# Side-chain swaps in an antibody Fv designed against FliT

The target is flagellar protein FliT from a Gammaproteobacteria bacterium.

Target sequence: MSYSEPLWSKVIMMTDKMLDHARQEHWPDVTVIESQRQVLIKQCFDSSTALSALATVRDNIMQVMRVDKEISQLCEKKRASIAIDLNGQRHSRKACQSYQQCG

Starting Fv, with heavy chain (HC) and light chain (LC) each numbered sequentially: VH: QVQLVQSGAEVKKPGSSVKVSCKASGGSFTESLISWVRQAPGQGLEWMGGIIIVIDTANYAQKFQGRVTITADESTSTAYMELSSLRSEDTAVYYCARDLLSRYYLDFWGQGTLVTVSS VL: DIVMTQSPDSLAVSLGERATINCKSSQSLFYSKNNKNLLAWYQQKPGQPPKLLIYWASSRESGVPDRFSGSGSGTDFTLTISSLQAEDVAVYYCQQYLQSPLTFGQGTKVEIK

Every structure and binding effect described here is computed rather than measured.

Mutant 1. With LC Gln99 swapped to Ser, the binder is predicted to track the parent sequence closely. In CDR-L3, Gln only grazes target Ser52 and Leu54, while the shorter Ser rests against Ser52. The closer contact brings no evident benefit, and the swap is not kept.

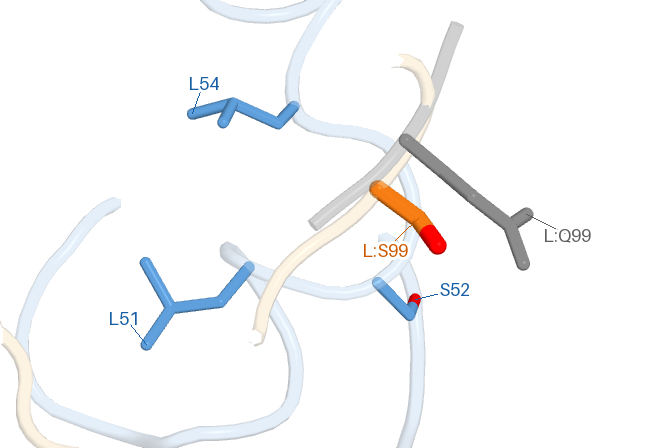
LC Gln99 to Ser beside target Leu51, Ser52 and Leu54, with the old side chain gray, the new one orange and target residues blue. In every panel, a dashed line is a polar contact in that particular model; the text counts only contacts that most of the models share.

Mutant 2. The HC Leu33 to Val variant is no different from the parent sequence in predicted binding. In CDR-H1, Leu skims target Leu54 and Arg58, whereas Val packs against Arg58, and LC Leu102 now meets target Leu54. Either aliphatic side chain appears to fit, and Leu stays.

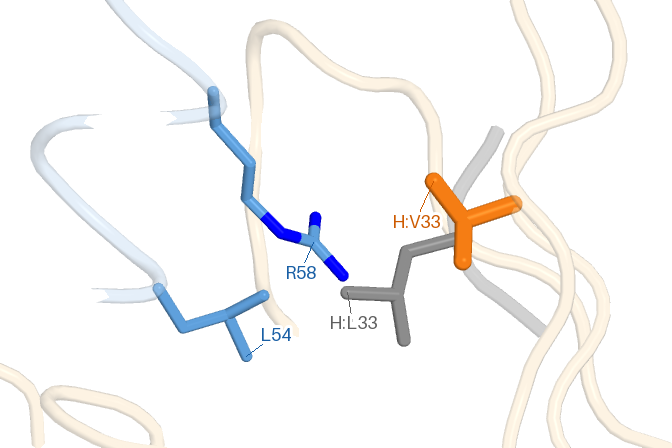
HC Leu33 to Val beside target Leu54 and Arg58.

Mutant 3. For HC Tyr104 to Val, the prediction is a probably neutral change. This CDR-H3 Tyr lies against target Ala55 and Arg58 and hydrogen-bonds to Asp59; Val retains only the Arg58 contact. LC Tyr31 also loses its bond to the target Thr56 backbone. Gains elsewhere may compensate, as LC Ser100 forms a backbone hydrogen bond with target Ser52 and LC Leu102 meets target Leu54. The swap is dropped.

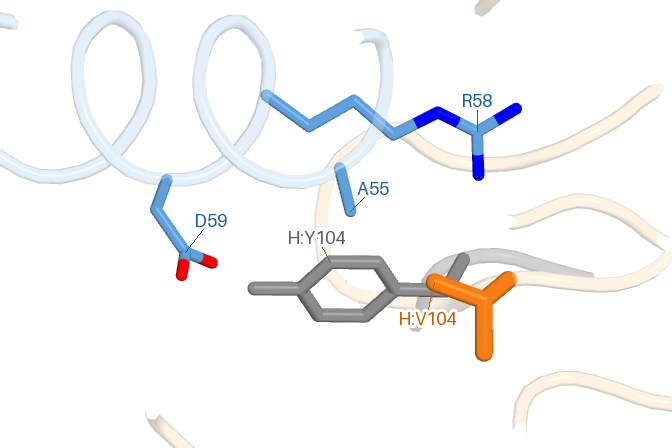
HC Tyr104 to Val beside target Ala55, Arg58 and Asp59.

Mutant 4. HC Leu100 to Ser leaves computed binding essentially where it is. The CDR-H3 Leu only brushes target Arg58, and Ser has no lasting target contact, so hydrophobic bulk here seems to contribute little. The parent sequence stands.

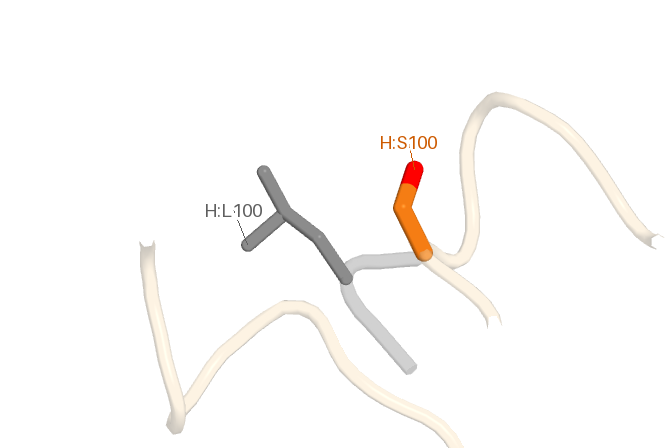
HC Leu100 to Ser, with no target residue near enough to draw.

Mutant 5. Per the model, combining HC Leu101 to His, LC Leu98 to Ala and LC Ser100 to Tyr probably impairs recognition of the target. In the parent sequence, HC Leu101 in CDR-H3 packs against target Met62. In CDR-L3, LC Leu98 shares a backbone hydrogen bond with target Ala55, and LC Ser100 lightly touches target Leu51, Ser52 and Leu54. Tyr might crowd that patch, or His might suit Met62 poorly, but the mutant cannot be placed reliably and no swap is isolated. All are discarded.

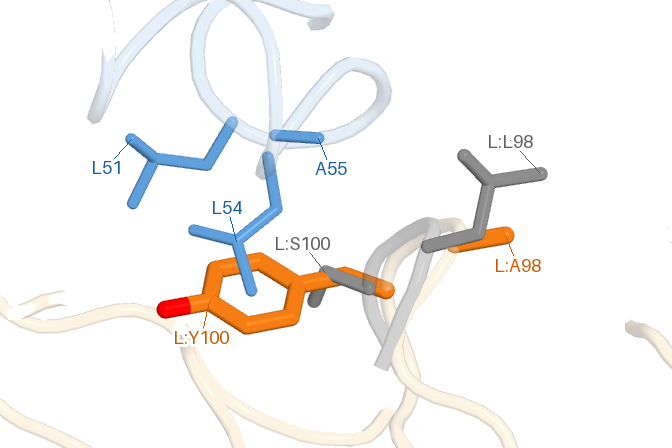
LC Ser100 to Tyr and LC Leu98 to Ala, laid onto the parent's pose beside target Leu51, Leu54 and Ala55.

Mutant 6. As long as LC Asn34 to Arg is included, the binder is expected to outbind the parent sequence. Neither residue holds a steady target contact from this CDR-L1 position, so direct contacts do not explain the gain. Elsewhere, HC Ile52 gains packing with target Leu51 and HC Ile55 with target Ile61. LC Ser100 bonds backbone to backbone with target Ser52, while LC Tyr31 loses its bond to the target Thr56 backbone. Positive charge may suit a loop that faces acidic target Asp59. The swap is carried forward.

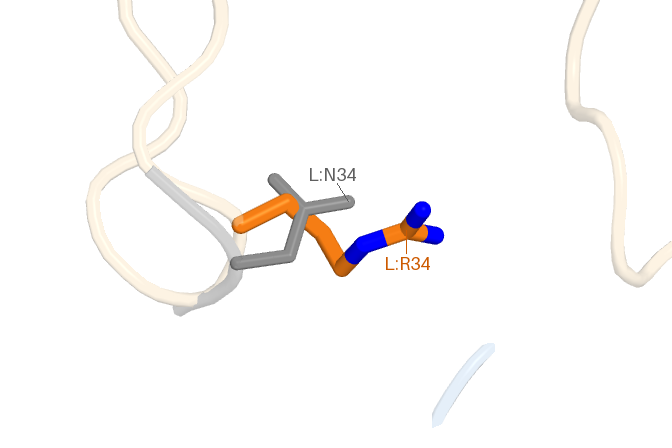
LC Asn34 to Arg, with no target residue near enough to draw.

Mutant 7. The HC Asn59 to Phe variant matches the parent sequence in modelled binding. In CDR-H2, Asn hydrogen-bonds to the target Ser48 backbone and contacts Leu51; Phe exchanges these for packing against target Leu54. HC Ile52 loses target Leu51, and LC Gln99 gains target Ser52. The trade appears even, and Asn stays.

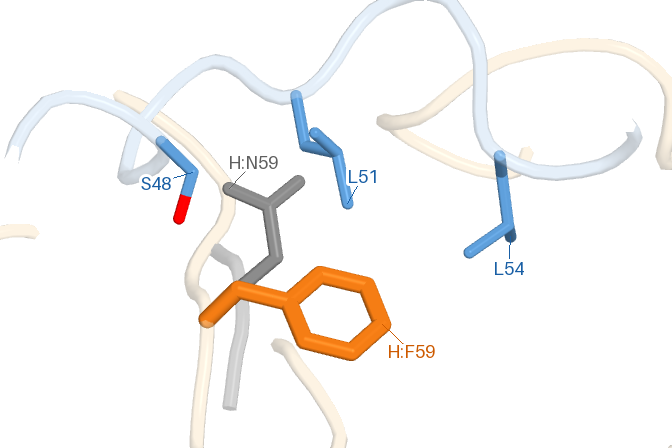
HC Asn59 to Phe beside target Ser48, Leu51 and Leu54.

Mutant 8. For HC Asp99 to Tyr with LC Tyr31 to Met, the prediction is a far worse binder. HC Asp99 in CDR-H3 normally forms a salt bridge with target Arg58. LC Tyr31 in CDR-L1 lies across target Ala55, Thr56 and Asp59, hydrogen-bonding to Asp59 and the Ala55 backbone. No dependable pose emerges for the mutant. Loss of the carboxylate, the phenol or both could be responsible, and neither swap is kept.

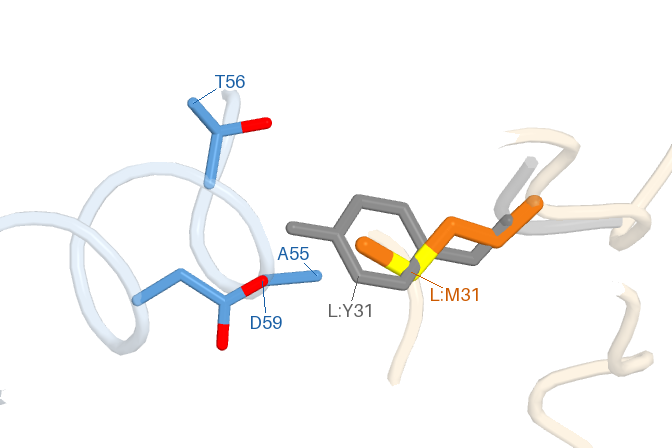
LC Tyr31 to Met, laid onto the parent's pose beside target Ala55, Thr56 and Asp59.

Mutant 9. Together, HC Ile55 to Val, LC Lys33 to Arg and LC Tyr97 to Gly push predicted binding upward. In CDR-H2, Val preserves the packing against target Phe45 and Ile61. In CDR-L1, Lys packs and pairs with target Asp59, whereas Arg forms a salt bridge with target Glu5 and a hydrogen bond to Asn60. In CDR-L3, Gly replaces a ring with no steady target contact and just reaches target Ala55. HC Leu101 gains packing and a backbone bond with target Arg58, and LC Ser100 gains target Leu54, while HC Tyr104 loses its backbone bond to Arg58 and HC Leu33 loses Leu54. The branched guanidinium or the room left by Gly may help, but their effects cannot be separated. All three swaps are carried forward.

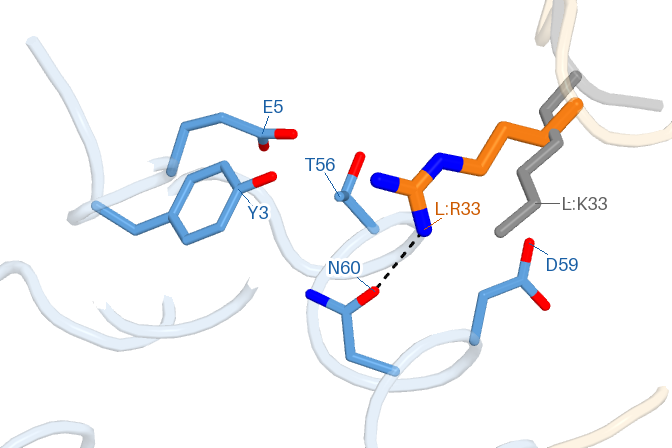
LC Lys33 to Arg beside target Tyr3, Glu5, Thr56, Asp59 and Asn60.

Mutant 10. Per the model, HC Thr57 to Ile with LC Tyr31 to Leu probably weakens recognition. In CDR-H2, Thr contacts target Phe45 and Leu51, but Ile keeps only Phe45. LC Leu31 still touches target Ala55, yet loses Tyr's hydrogen bonds and its packing against target Thr56 and Asp59. The missing ring and hydroxyl are a plausible cause, although that swap is not isolated. Both are dropped.

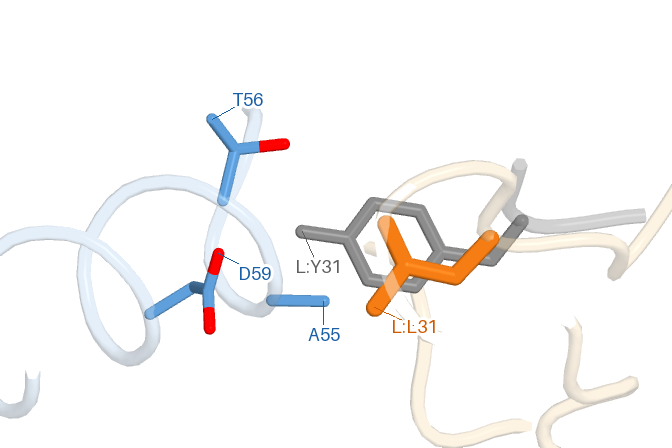
LC Tyr31 to Leu beside target Ala55, Thr56 and Asp59.

Mutant 11. With HC Tyr104 to His and LC Gln99 to Ser included, the binder is predicted to outbind the parent sequence. His, a smaller polar ring, reproduces Tyr's packing against target Ala55 and Arg58 and its bond to Asp59. Ser, like Gln, only grazes target Ser52 and Leu54. The visible change is at LC Arg33, which leaves target Glu5, settles against Asp59 and hydrogen-bonds to that residue's backbone and to target Gln63. The benefit may therefore be indirect. The Ser swap is neutral in mutant 1, but the background differs, so His cannot take sole credit. Both are carried forward.

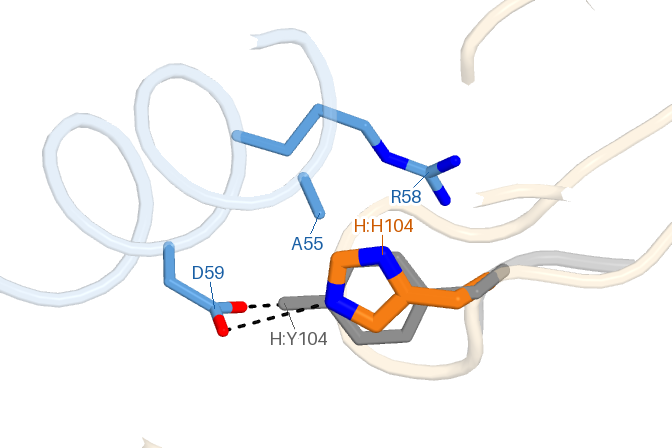
HC Tyr104 to His beside target Ala55, Arg58 and Asp59.

Mutant 12. The variant with HC Leu101 to Ser, HC Arg103 to Lys and LC Gly97 to Asp is about equal to the parent sequence in computed binding. Ser keeps target Met62 but gives up Leu's packing and backbone bond with target Arg58, and Lys loses a glancing CDR-H3 contact there. In return, Arg58 gains a salt bridge with LC Asp97, packing with HC Leu33, and hydrogen bonds with HC His104 and the HC Asp99 backbone. HC Glu31 loses target Met65. These changes seem to cancel, and no swap is kept.

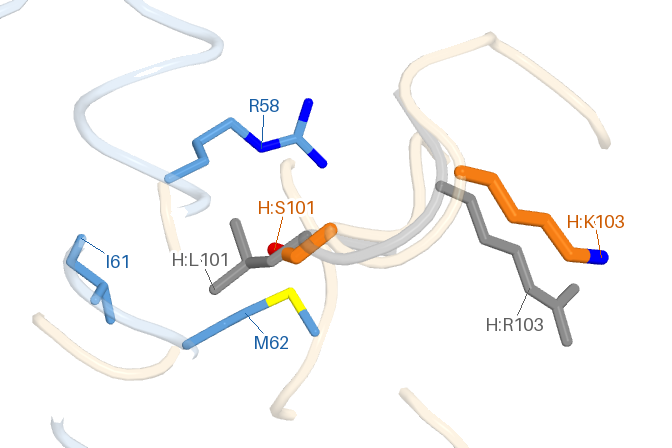
HC Leu101 to Ser and HC Arg103 to Lys beside target Arg58, Ile61 and Met62.

Mutant 13. For HC Leu101 to Met with LC Arg33 to His, the prediction is probably a worse binder. Met still lies against target Arg58, but loses the backbone bond to it and shifts from target Met62 to Ile61. His merely brushes target Thr56, giving up Arg's contacts with Asp59, Asn60 and Gln63. HC Leu33 and HC Asp99 add contacts with target Arg58, apparently without making up the loss. The shorter, mostly neutral His may lack the needed reach, though Met could also contribute. Both are discarded.

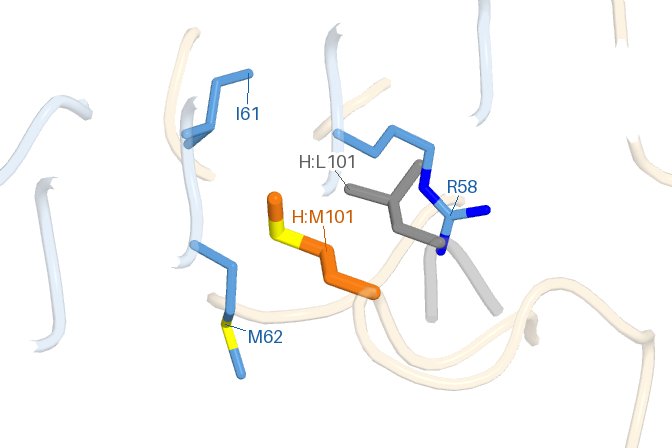
HC Leu101 to Met beside target Arg58, Ile61 and Met62.

Mutant 14. Together, HC Leu101 to Arg and LC Tyr31 to Arg push predicted binding sharply downward. The mutant's placement is too uncertain to assign contacts. Where Leu lies against target Arg58 and Met62, a positive charge might be repelled. At LC 31, Arg complements the charge of target Asp59 but may not reproduce the ring's fit over target Ala55 and Thr56. Neither explanation is tested alone, and the parent sequence stands.

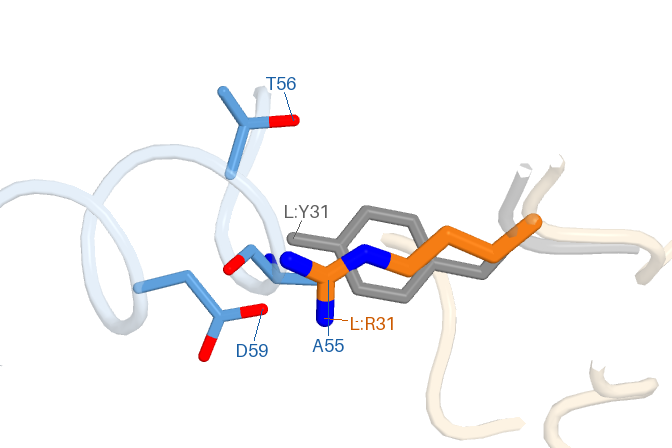
LC Tyr31 to Arg, laid onto the parent's pose beside target Ala55, Thr56 and Asp59.

Mutant 15. Per the model, HC Arg103 to Lys probably leaves recognition intact. Both side chains are positive and only skirt target Arg58, which suggests a peripheral position, consistent with mutant 12. The swap is not kept.

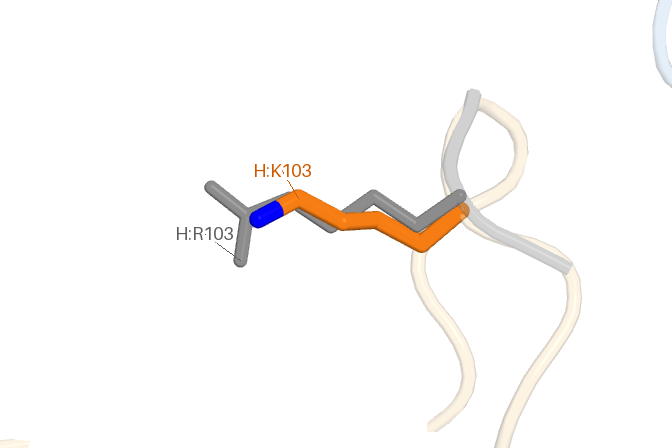
HC Arg103 to Lys, with no target residue near enough to draw.

Mutant 16. With HC Asp99 swapped to Glu, the binder is expected to underperform the parent sequence. Glu retains the salt bridge with target Arg58 and adds packing against it, so the contacts do not explain the decline. The extra methylene may strain a site better sized for Asp, and the swap is dropped.

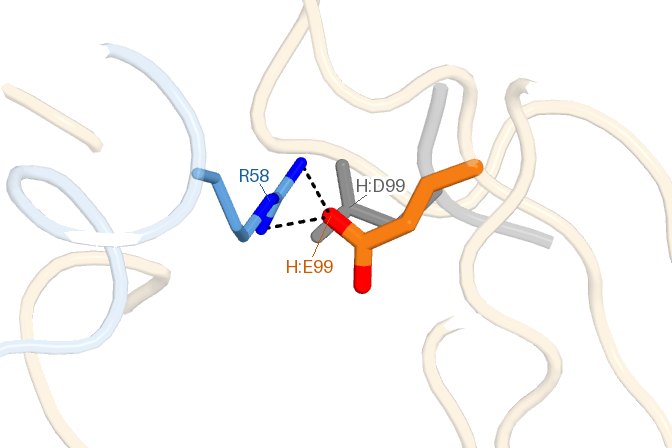
HC Asp99 to Glu beside target Arg58.

The best design is mutant 11, predicted to bind far better than the start, with moderate confidence in its interface. It carries HC Ile55 to Val, HC Tyr104 to His, LC Lys33 to Arg, LC Asn34 to Arg, LC Tyr97 to Gly and LC Gln99 to Ser. In this complex, LC Arg34 forms a salt bridge with target Asp59.

Final sequence: VH: QVQLVQSGAEVKKPGSSVKVSCKASGGSFTESLISWVRQAPGQGLEWMGGIIIVVDTANYAQKFQGRVTITADESTSTAYMELSSLRSEDTAVYYCARDLLSRHYLDFWGQGTLVTVSS VL: DIVMTQSPDSLAVSLGERATINCKSSQSLFYSRRNKNLLAWYQQKPGQPPKLLIYWASSRESGVPDRFSGSGSGTDFTLTISSLQAEDVAVYYCQQGLSSPLTFGQGTKVEIK

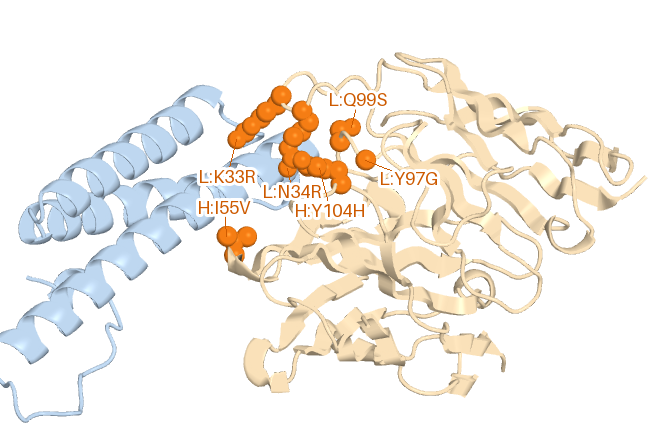
The final complex, with the target pale blue, the binder pale orange and side chains that differ from the start as orange spheres.

The predictions favor a binder built around the neighboring charges of target Arg58 and Asp59. Arg58 takes a short acid at HC 99, with HC Leu101 alongside it and target Met62. Asp59 takes Tyr at LC 31, a polar ring such as His at HC 104, and long cationic side chains at LC 33 and 34, with LC Arg33 also reaching target Asn60 and Gln63. Around this center, aliphatic residues at HC 52, 54 and 55 cover target Phe45, Leu51, Ile61 and Met65, while the backbone at LC 98 and 100 bonds to target Ala55 and Ser52.

The predictions disfavor lengthening HC Asp99, even with its charge preserved. They also argue against replacing LC Tyr31, shortening LC Arg33 to His, or placing His, Met or Arg at HC 101, although that evidence comes only from combined swaps.